Designing a minibinder against 3-oxoacyl-[acyl-carrier protein] reductase

The target is 3-oxoacyl-[acyl-carrier protein] reductase from the Terrabacteria group.

Target sequence: MALADPHNQFDVNVKGVFFTVQKLQGLLNDGASVVLNASAVHEKGSPMGSVYFATKAAVRSFARSLAAELAPRKVRVNVMSPGFVFTDFQAKMGLPPEALDAFAASIRQASPLGREGKPHEIAHAVVFLASDEASFVTGEDLVVDGGYMHV

Starting binder: MKKEDLPFVNEIMMIAQEIELAKEDKSFAKLLMVRFYDVLRKLAEKRGLDTSFIDESKGKVLNDKEGDIEKEMDYMIDAYKELMKRIENQ

Predicted structure:
Amino acid sequence: MALADPHNQFDVNVKGVFFTVQKLQGLLNDGASVVLNASAVHEKGSPMGSVYFATKAAVRSFARSLAAELAPRKVRVNVMSPGFVFTDFQAKMGLPPEALDAFAASIRQASPLGREGKPHEIAHAVVFLASDEASFVTGEDLVVDGGYMHV
Amino acid sequence: MKKEDLPFVNEIMMIAQEIELAKEDKSFAKLLMVRFYDVLRKLAEKRGLDTSFIDESKGKVLNDKEGDIEKEMDYMIDAYKELMKRIENQ
């Protein structure tokens, strides 16, 4: 499967995050907070799932390394890993009602909190990590998924 | 839709979420859009469907000199909807 080439998938996802941080590193003020998005899709069963998880694991590893490197400048680096959230873009895609119901039911059944996340719940987590309220938080991965991944 | 399609659809929905979160960084968003089309293409191939309409839509996004992210997202939405329609018609 040439389109499932691990190098191609790894290059697109990992290089994108790396170039973004590399590009901004020289412009970061001392005391800045960097929040990286590492989407919390950790499920098995996809032909591409193992490569996708490795890509997200690489983002988390980069965050820890950057947190260590930038700590002398008082720069914090954290990952926010959202679970599934309905967005305007997804709404415009327009899943058939029966497919949306089935998908929502699967999320409710698999998630300890029994529902998908809301955009503002993700936004609040990002604001926390970015704020001085998270001043002792660096090199972490905040999973905001209603317990889906780990519970 | 078939149970076997769910991993692809879930991945498509998660990439769409990432694009929404990243759309202010146009270079990073474009990388995610490439990934979106790759997953669409794989689902189409799994179903034995022609992929040319997916490749054409991807070309429109990659060749958008204006960098109009809302127009690019509309191309992606149209390709997704067309794929779902063709799957339903099998």

All structures and effects on binding described here are a prediction model's estimates, not measurements.

What does L21Q, in the binder's first helix, do?

Result: The predicted effect is negative. Leu21 only grazes the target's Asn37, and with glutamine there the model cannot place the binder reliably. So faint a contact does not explain the setback.

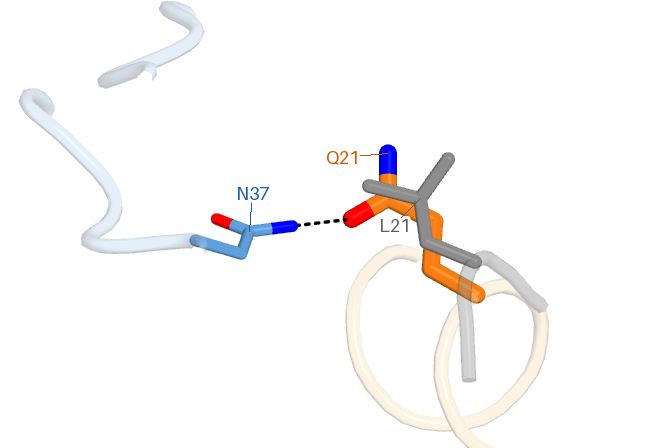
L21Q near the target's Asn37, with the old side chain in gray, the new one in orange and target residues in blue. Here and below, any dashes link polar atoms that lie close in one sampled model; the description keeps to bonds found in a majority of the models.

What if the same helix takes M13K/L21Q?

Result: This candidate is a better predicted binder. The binder's Met13 packs against the target's Gln90 and Met93, with a backbone hydrogen bond to Gln90. In a shifted pose, Lys13 keeps both links to Gln90, trades Met93 for Leu95 and Phe103, and forms a salt bridge with Glu116. Gln21 remains peripheral. Since L21Q alone hurts, the gain presumably comes from lysine, whose hydrocarbon stem suits greasy neighbors while its charged tip reaches an acid. Both substitutions enter the incumbent, the best design so far.

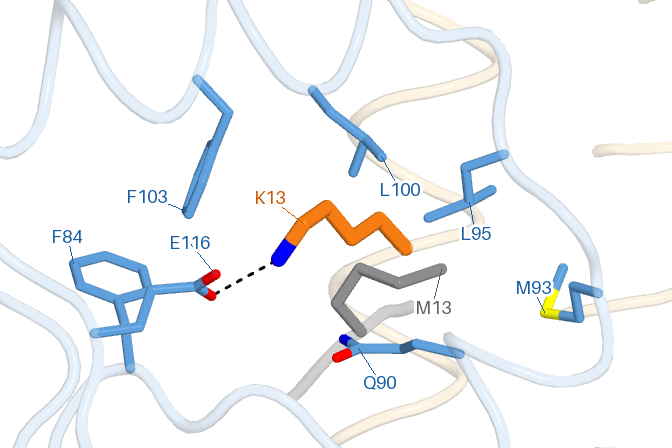
M13K among target residues including Gln90, Leu95, Phe103 and Glu116.

How does I12M/D38M, spanning the first two helices, fare?

Result: It is predicted to weaken binding sharply. The binder's Ile12 just brushes the target's Met93, and Asp38 has no lasting partner on the target. With two methionines, no dependable pose emerges, a loss the original contacts do little to explain.

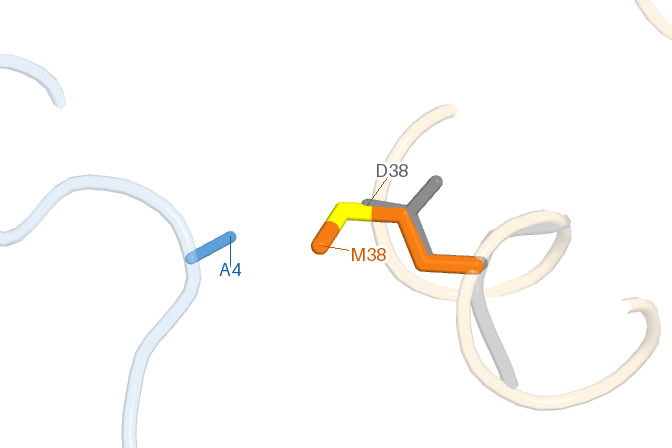
D38M near the target's Ala4, with the candidate overlaid on the earlier pose.

What about A16F/E18F/I77Y, which adds aromatic rings to the first and fourth helices?

Result: The candidate underperforms badly in silico. In the incumbent, Ala16 and Ile77 both rest against the target's Phe89, Ile77 also meets Lys92 and Met93, and Glu18 lies against Tyr52. The candidate's placement is uncertain. Larger rings may crowd a snug fit, though no single substitution can be blamed.

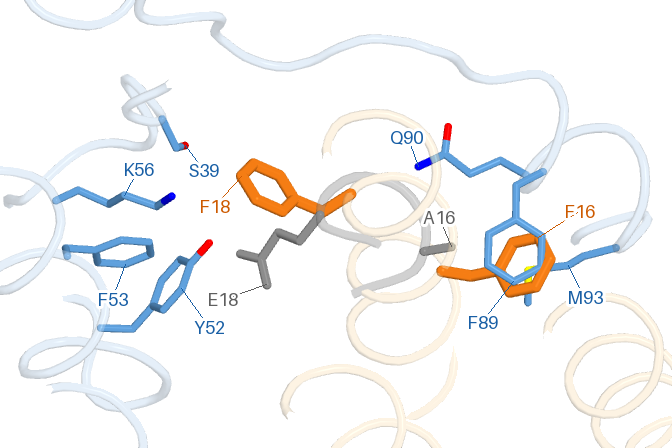
E18F and A16F overlaid on the earlier pose, near the target's Tyr52, Lys56 and Phe89.

How does the binder respond to M1Y/E11Y/K13W?

Result: The predicted effect is strongly negative. Met1, in the binder's opening loop, normally contacts the target's Pro96 and Glu98, while Glu11 skims Met48. The candidate has no reliable pose. Losing Lys13's bridge to the target's Glu116 is a plausible cause, but the three changes are confounded.

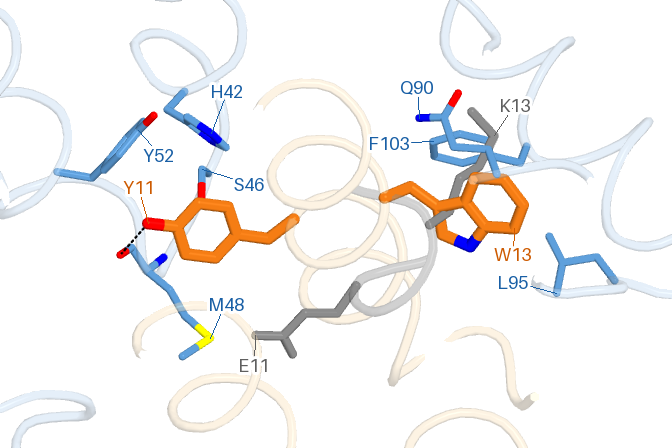
K13W and E11Y with the target's Met48, Gln90, Leu95 and Phe103.

And K13W by itself?

Result: This too is a far poorer predicted binder, so one substitution is enough to unsettle the complex. Tryptophan might seem suited to the target's Leu95 and Phe103, but it is rigid and bulky where lysine is slender, and it has no charge to offer Glu116.

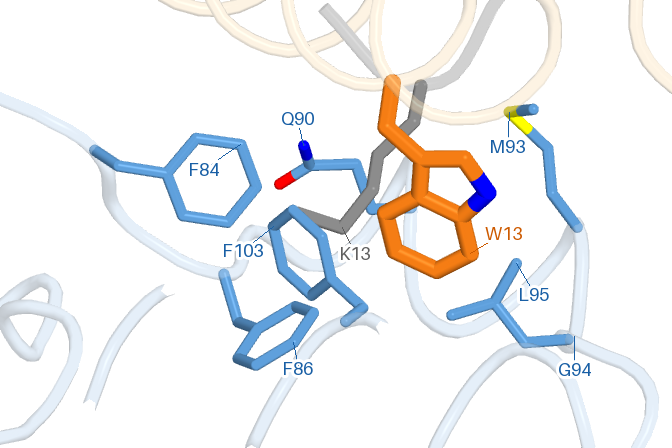
K13W amid the target's Phe84, Gln90, Leu95 and Phe103.

Where does E11R/E20D/M73L lead?

Result: The combination is predicted to be very harmful. The incumbent's Glu20 packs against the target's Thr87 and hydrogen-bonds to the backbone of Phe89, while Met73, in the fourth helix, leans on Phe89. The model finds no convincing arrangement for the candidate. Shorter aspartate and branched leucine may fit this patch less well, although the charge reversal at binder position 11 could also contribute.

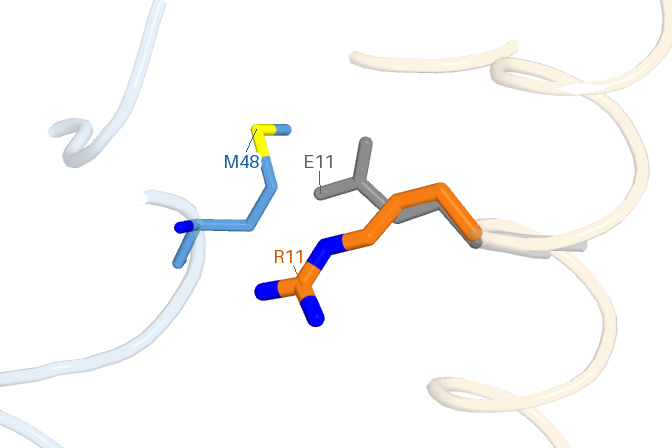
E11R near the target's Met48, superimposed on the earlier pose.

What happens with M1L/Y80E, near opposite ends of the binder?

Result: It falls far behind the incumbent in silico. Tyr80, in the binder's fourth helix, covers the target's Met93 and Leu95, and Met1 sits by Pro96 and Glu98. No trustworthy pose remains. A charged glutamate is probably a poor replacement for a ring on that oily surface, but M1L is not tested separately.

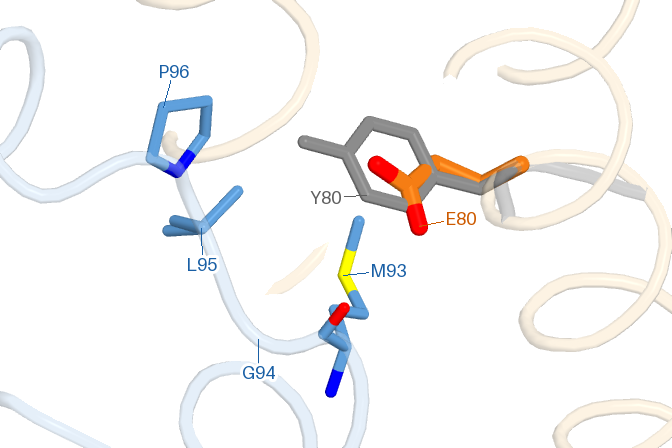
Y80E beside the target's Met93, Leu95 and Pro96, superimposed on the earlier pose.

What does Q17N, shortening a first-helix side chain by one carbon, do?

Result: It is predicted to weaken binding greatly. The binder's Gln17 hydrogen-bonds to the backbone of Gly83 and Val85 in a target loop and packs against Phe84, Val85 and Thr87. With asparagine, the docking becomes uncertain. The amide group is the same, so reach is the likely issue.

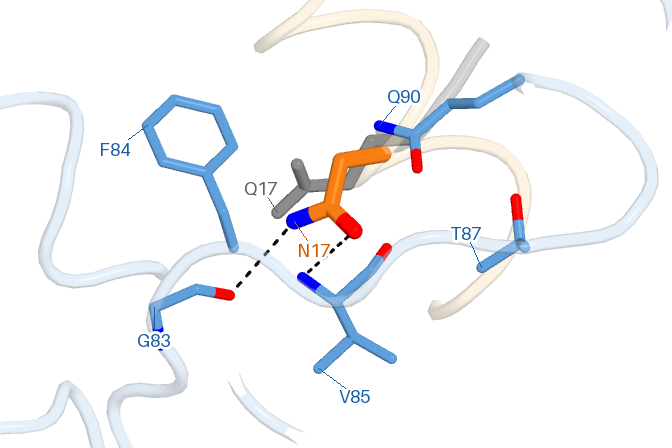
Q17N at the target's Gly83, Phe84, Val85 and Thr87.

How about E11R/L31Y, in the first and second helices?

Result: The predicted effect is heavily negative. The incumbent's Leu31 contacts Gln9 on a target helix, and Glu11 has only its glancing contact with Met48. The candidate cannot be positioned with confidence. Tyrosine may be too large here, but E11R also appears in an earlier poor candidate, so either could be responsible.

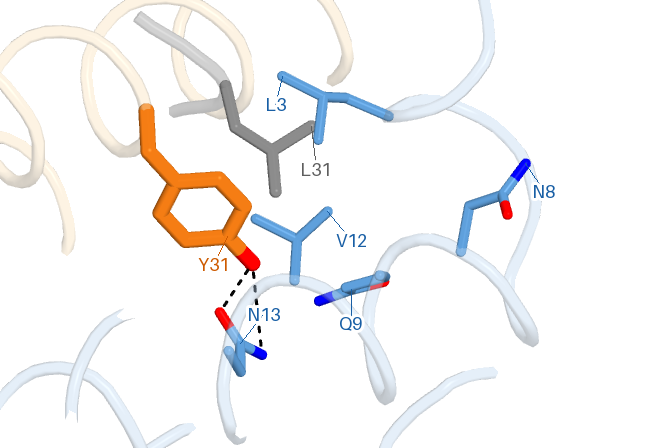
L31Y near the target's Leu3, Gln9 and Val12.

What comes of Y80F, which removes a hydroxyl from the fourth helix?

Result: The substitution is predicted to be helpful. Like tyrosine, the binder's Phe80 packs against the target's Met93 and Leu95, and it adds Pro96. The binder's Met84 also reaches Pro96, and Glu11 settles against Met48. A wholly nonpolar ring seems to suit this hydrophobic patch better. Y80F joins the incumbent.

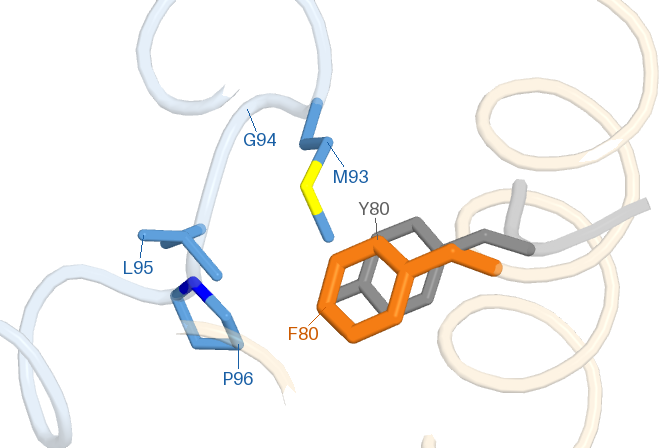
Y80F with the target's Met93, Leu95 and Pro96.

What is the effect of E11I/E18D/E20R, replacing three first-helix glutamates?

Result: The candidate is a much poorer predicted binder. In the incumbent, Glu18 hydrogen-bonds to the target's Ser39 and Tyr52, Glu20 engages Thr87 and Phe89, and Glu11 touches Met48. The new sequence gives no credible pose. Aspartate may fall short of Glu18's partners, and arginine cannot accept hydrogen bonds as glutamate does, but their separate effects are unknown.

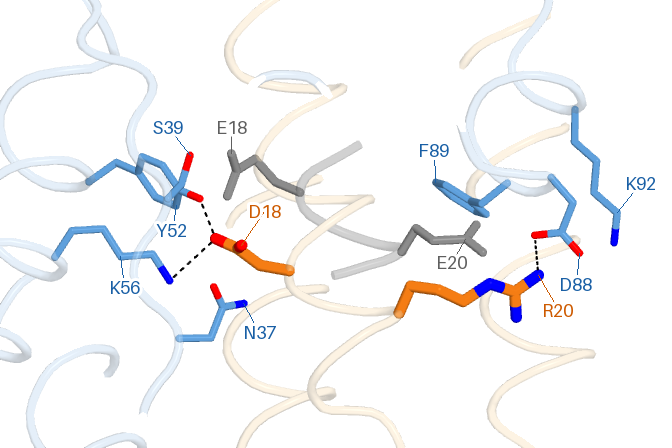
E18D and E20R near the target's Ser39, Tyr52, Asp88 and Phe89.

How does E11Q/M14E, on that same helix, compare?

Result: The pair is predicted to be harmless, with no real gain. Gln11 loses Glu11's contact with the target's Met48. Met14 packs against the target's His42 and Phe84, whereas Glu14 keeps only Phe84. The lost contacts appear dispensable, and the incumbent stays.

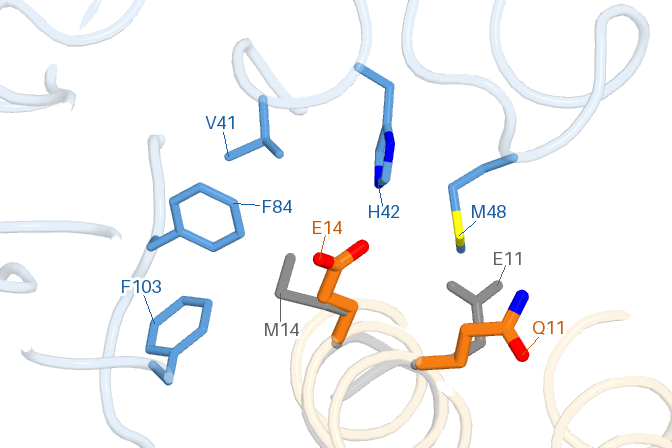
M14E and E11Q with the target's His42, Met48 and Phe84.

What does K13L do in the first helix?

Result: It underperforms by a wide margin in silico. Leu13 keeps lysine's contacts with the target's Gln90 and Phe103 and picks up Phe84, but loses Phe86, Leu95 and the Glu116 salt bridge. The pose moves, and the binder's Leu6 and Val9 leave the target's Ala99. Methionine, tryptophan and leucine all trail lysine here, suggesting that hydrophobic packing cannot replace a long, positively charged side chain.

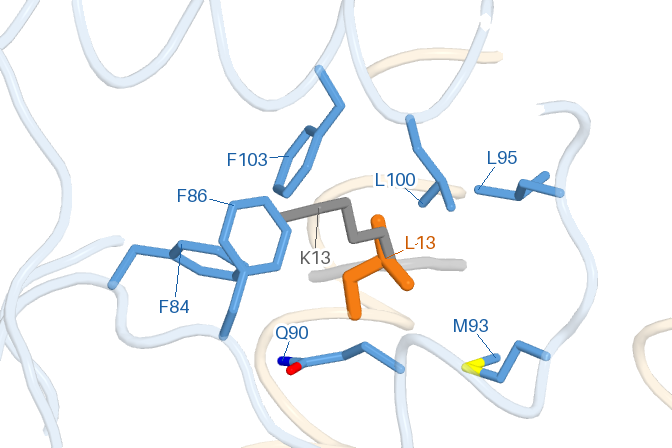
K13L among the target's Phe84, Phe86, Gln90, Leu95 and Phe103.

What about N10I/F36Y/F80H, spread over three helices?

Result: Together they are predicted to be highly harmful. As the binder shifts, position 10 moves from the target's Phe103 to Val41 and Phe84, and position 36 from Met93 to Phe89. His80 retains Met93 but gives up Phe80's contacts with Leu95 and Pro96. That fits a preference for a nonpolar ring at 80, though the other substitutions may share the blame.

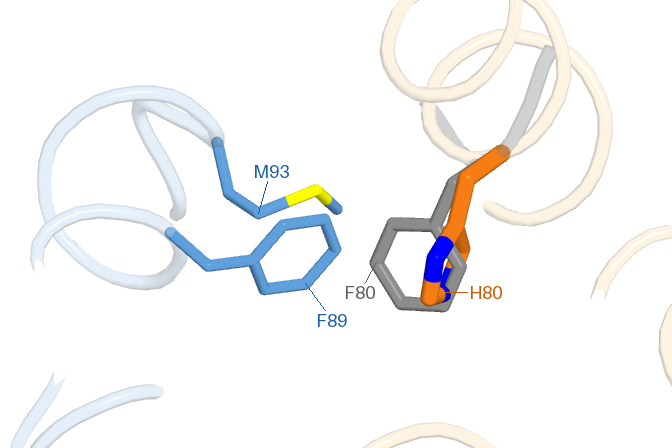
F80H near the target's Phe89 and Met93, with the old binder overlaid on the new pose.

Does M14N, in the first helix, make a difference?

Result: The predicted effect is about neutral. The binder's Asn14 still packs against the target's Phe84 and exchanges Met14's His42 contact for Val41, while Glu11 lets go of Met48. Position 14 seems tolerant of polar side chains. The incumbent is unchanged.

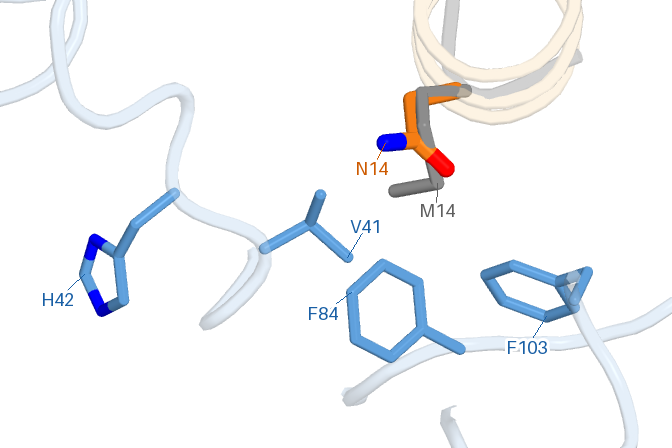
M14N beside the target's Val41, His42 and Phe84.

What happens with M14N/I15K/L31P, across the first two helices?

Result: This set is predicted to strengthen binding. The binder's Ile15 has no steady target partner, but Lys15, with its long reach and polar tip, hydrogen-bonds to the target's Gln9. Pro31 meets Val12 where Leu31 met Leu3, and Asn14 rests on Val41 instead of His42 and Phe84. The pose shifts, bringing the binder's Phe8 onto the target's Leu3 and moving Glu18 from Ser39 and Tyr52 to Ala40 and Val41. Since M14N alone is neutral, the gain probably involves I15K, L31P or both. All three are kept.

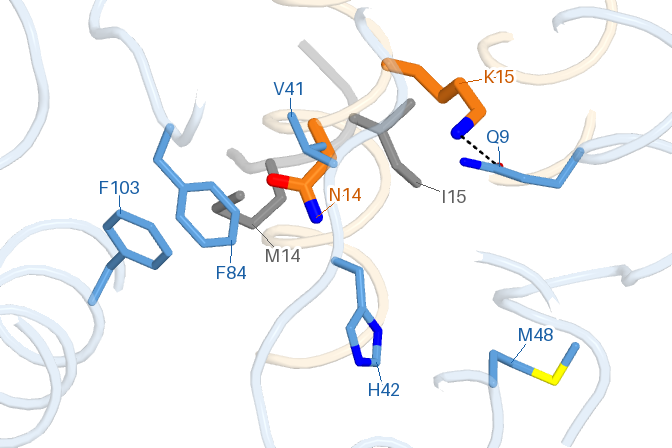
M14N and I15K with target residues including Gln9, Val41 and Phe84.

That candidate is the best overall. It carries M13K/M14N/I15K/L21Q/L31P/Y80F, has a confidently modelled interface, and is a far better predicted binder than the start.

Final binder: MKKEDLPFVNEIKNKAQEIEQAKEDKSFAKPLMVRFYDVLRKLAEKRGLDTSFIDESKGKVLNDKEGDIEKEMDYMIDAFKELMKRIENQ

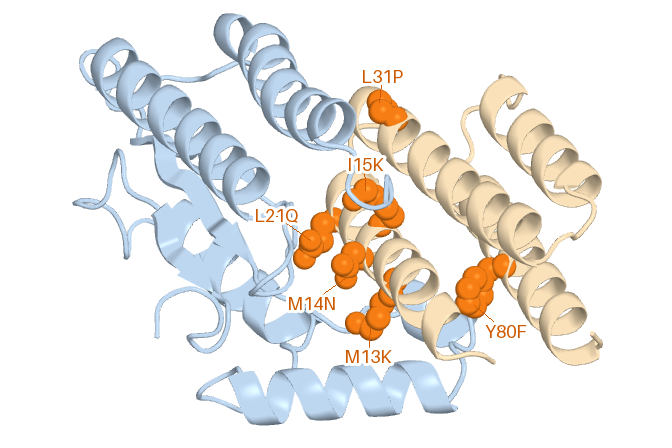
The final complex, with the target in pale blue, the binder in pale orange and side chains that differ from the start as orange spheres.

For this target, the predictions favor two long side chains on the binder's first helix: lysine at 13, to lie along the target's Gln90, Leu95 and Phe103 and pair with Glu116, and glutamine at 17, to reach the backbone of Gly83 and Val85. They also favor phenylalanine at 80, against the target's Met93, Leu95 and Pro96. These three positions have the clearest support.

Around them, the modelled binder encloses the target's Phe89 with Ala16, Ile19, Met73, Met76 and Ile77, so that patch appears to want nonpolar side chains of about those sizes. The binder's Phe28, Pro31 and Leu32 cover the target helix running from Val12 to Thr20, and Lys15 adds a hydrogen bond to the target's Gln9. Binder position 14 is forgiving.

The predictions argue against uncharged hydrophobic residues at binder position 13 and a shorter amide at 17. More tentatively, because the evidence comes from combined substitutions, they discourage polar or charged groups at 80, extra bulk against the target's Phe89, and replacing the binder's glutamates at 18 and 20.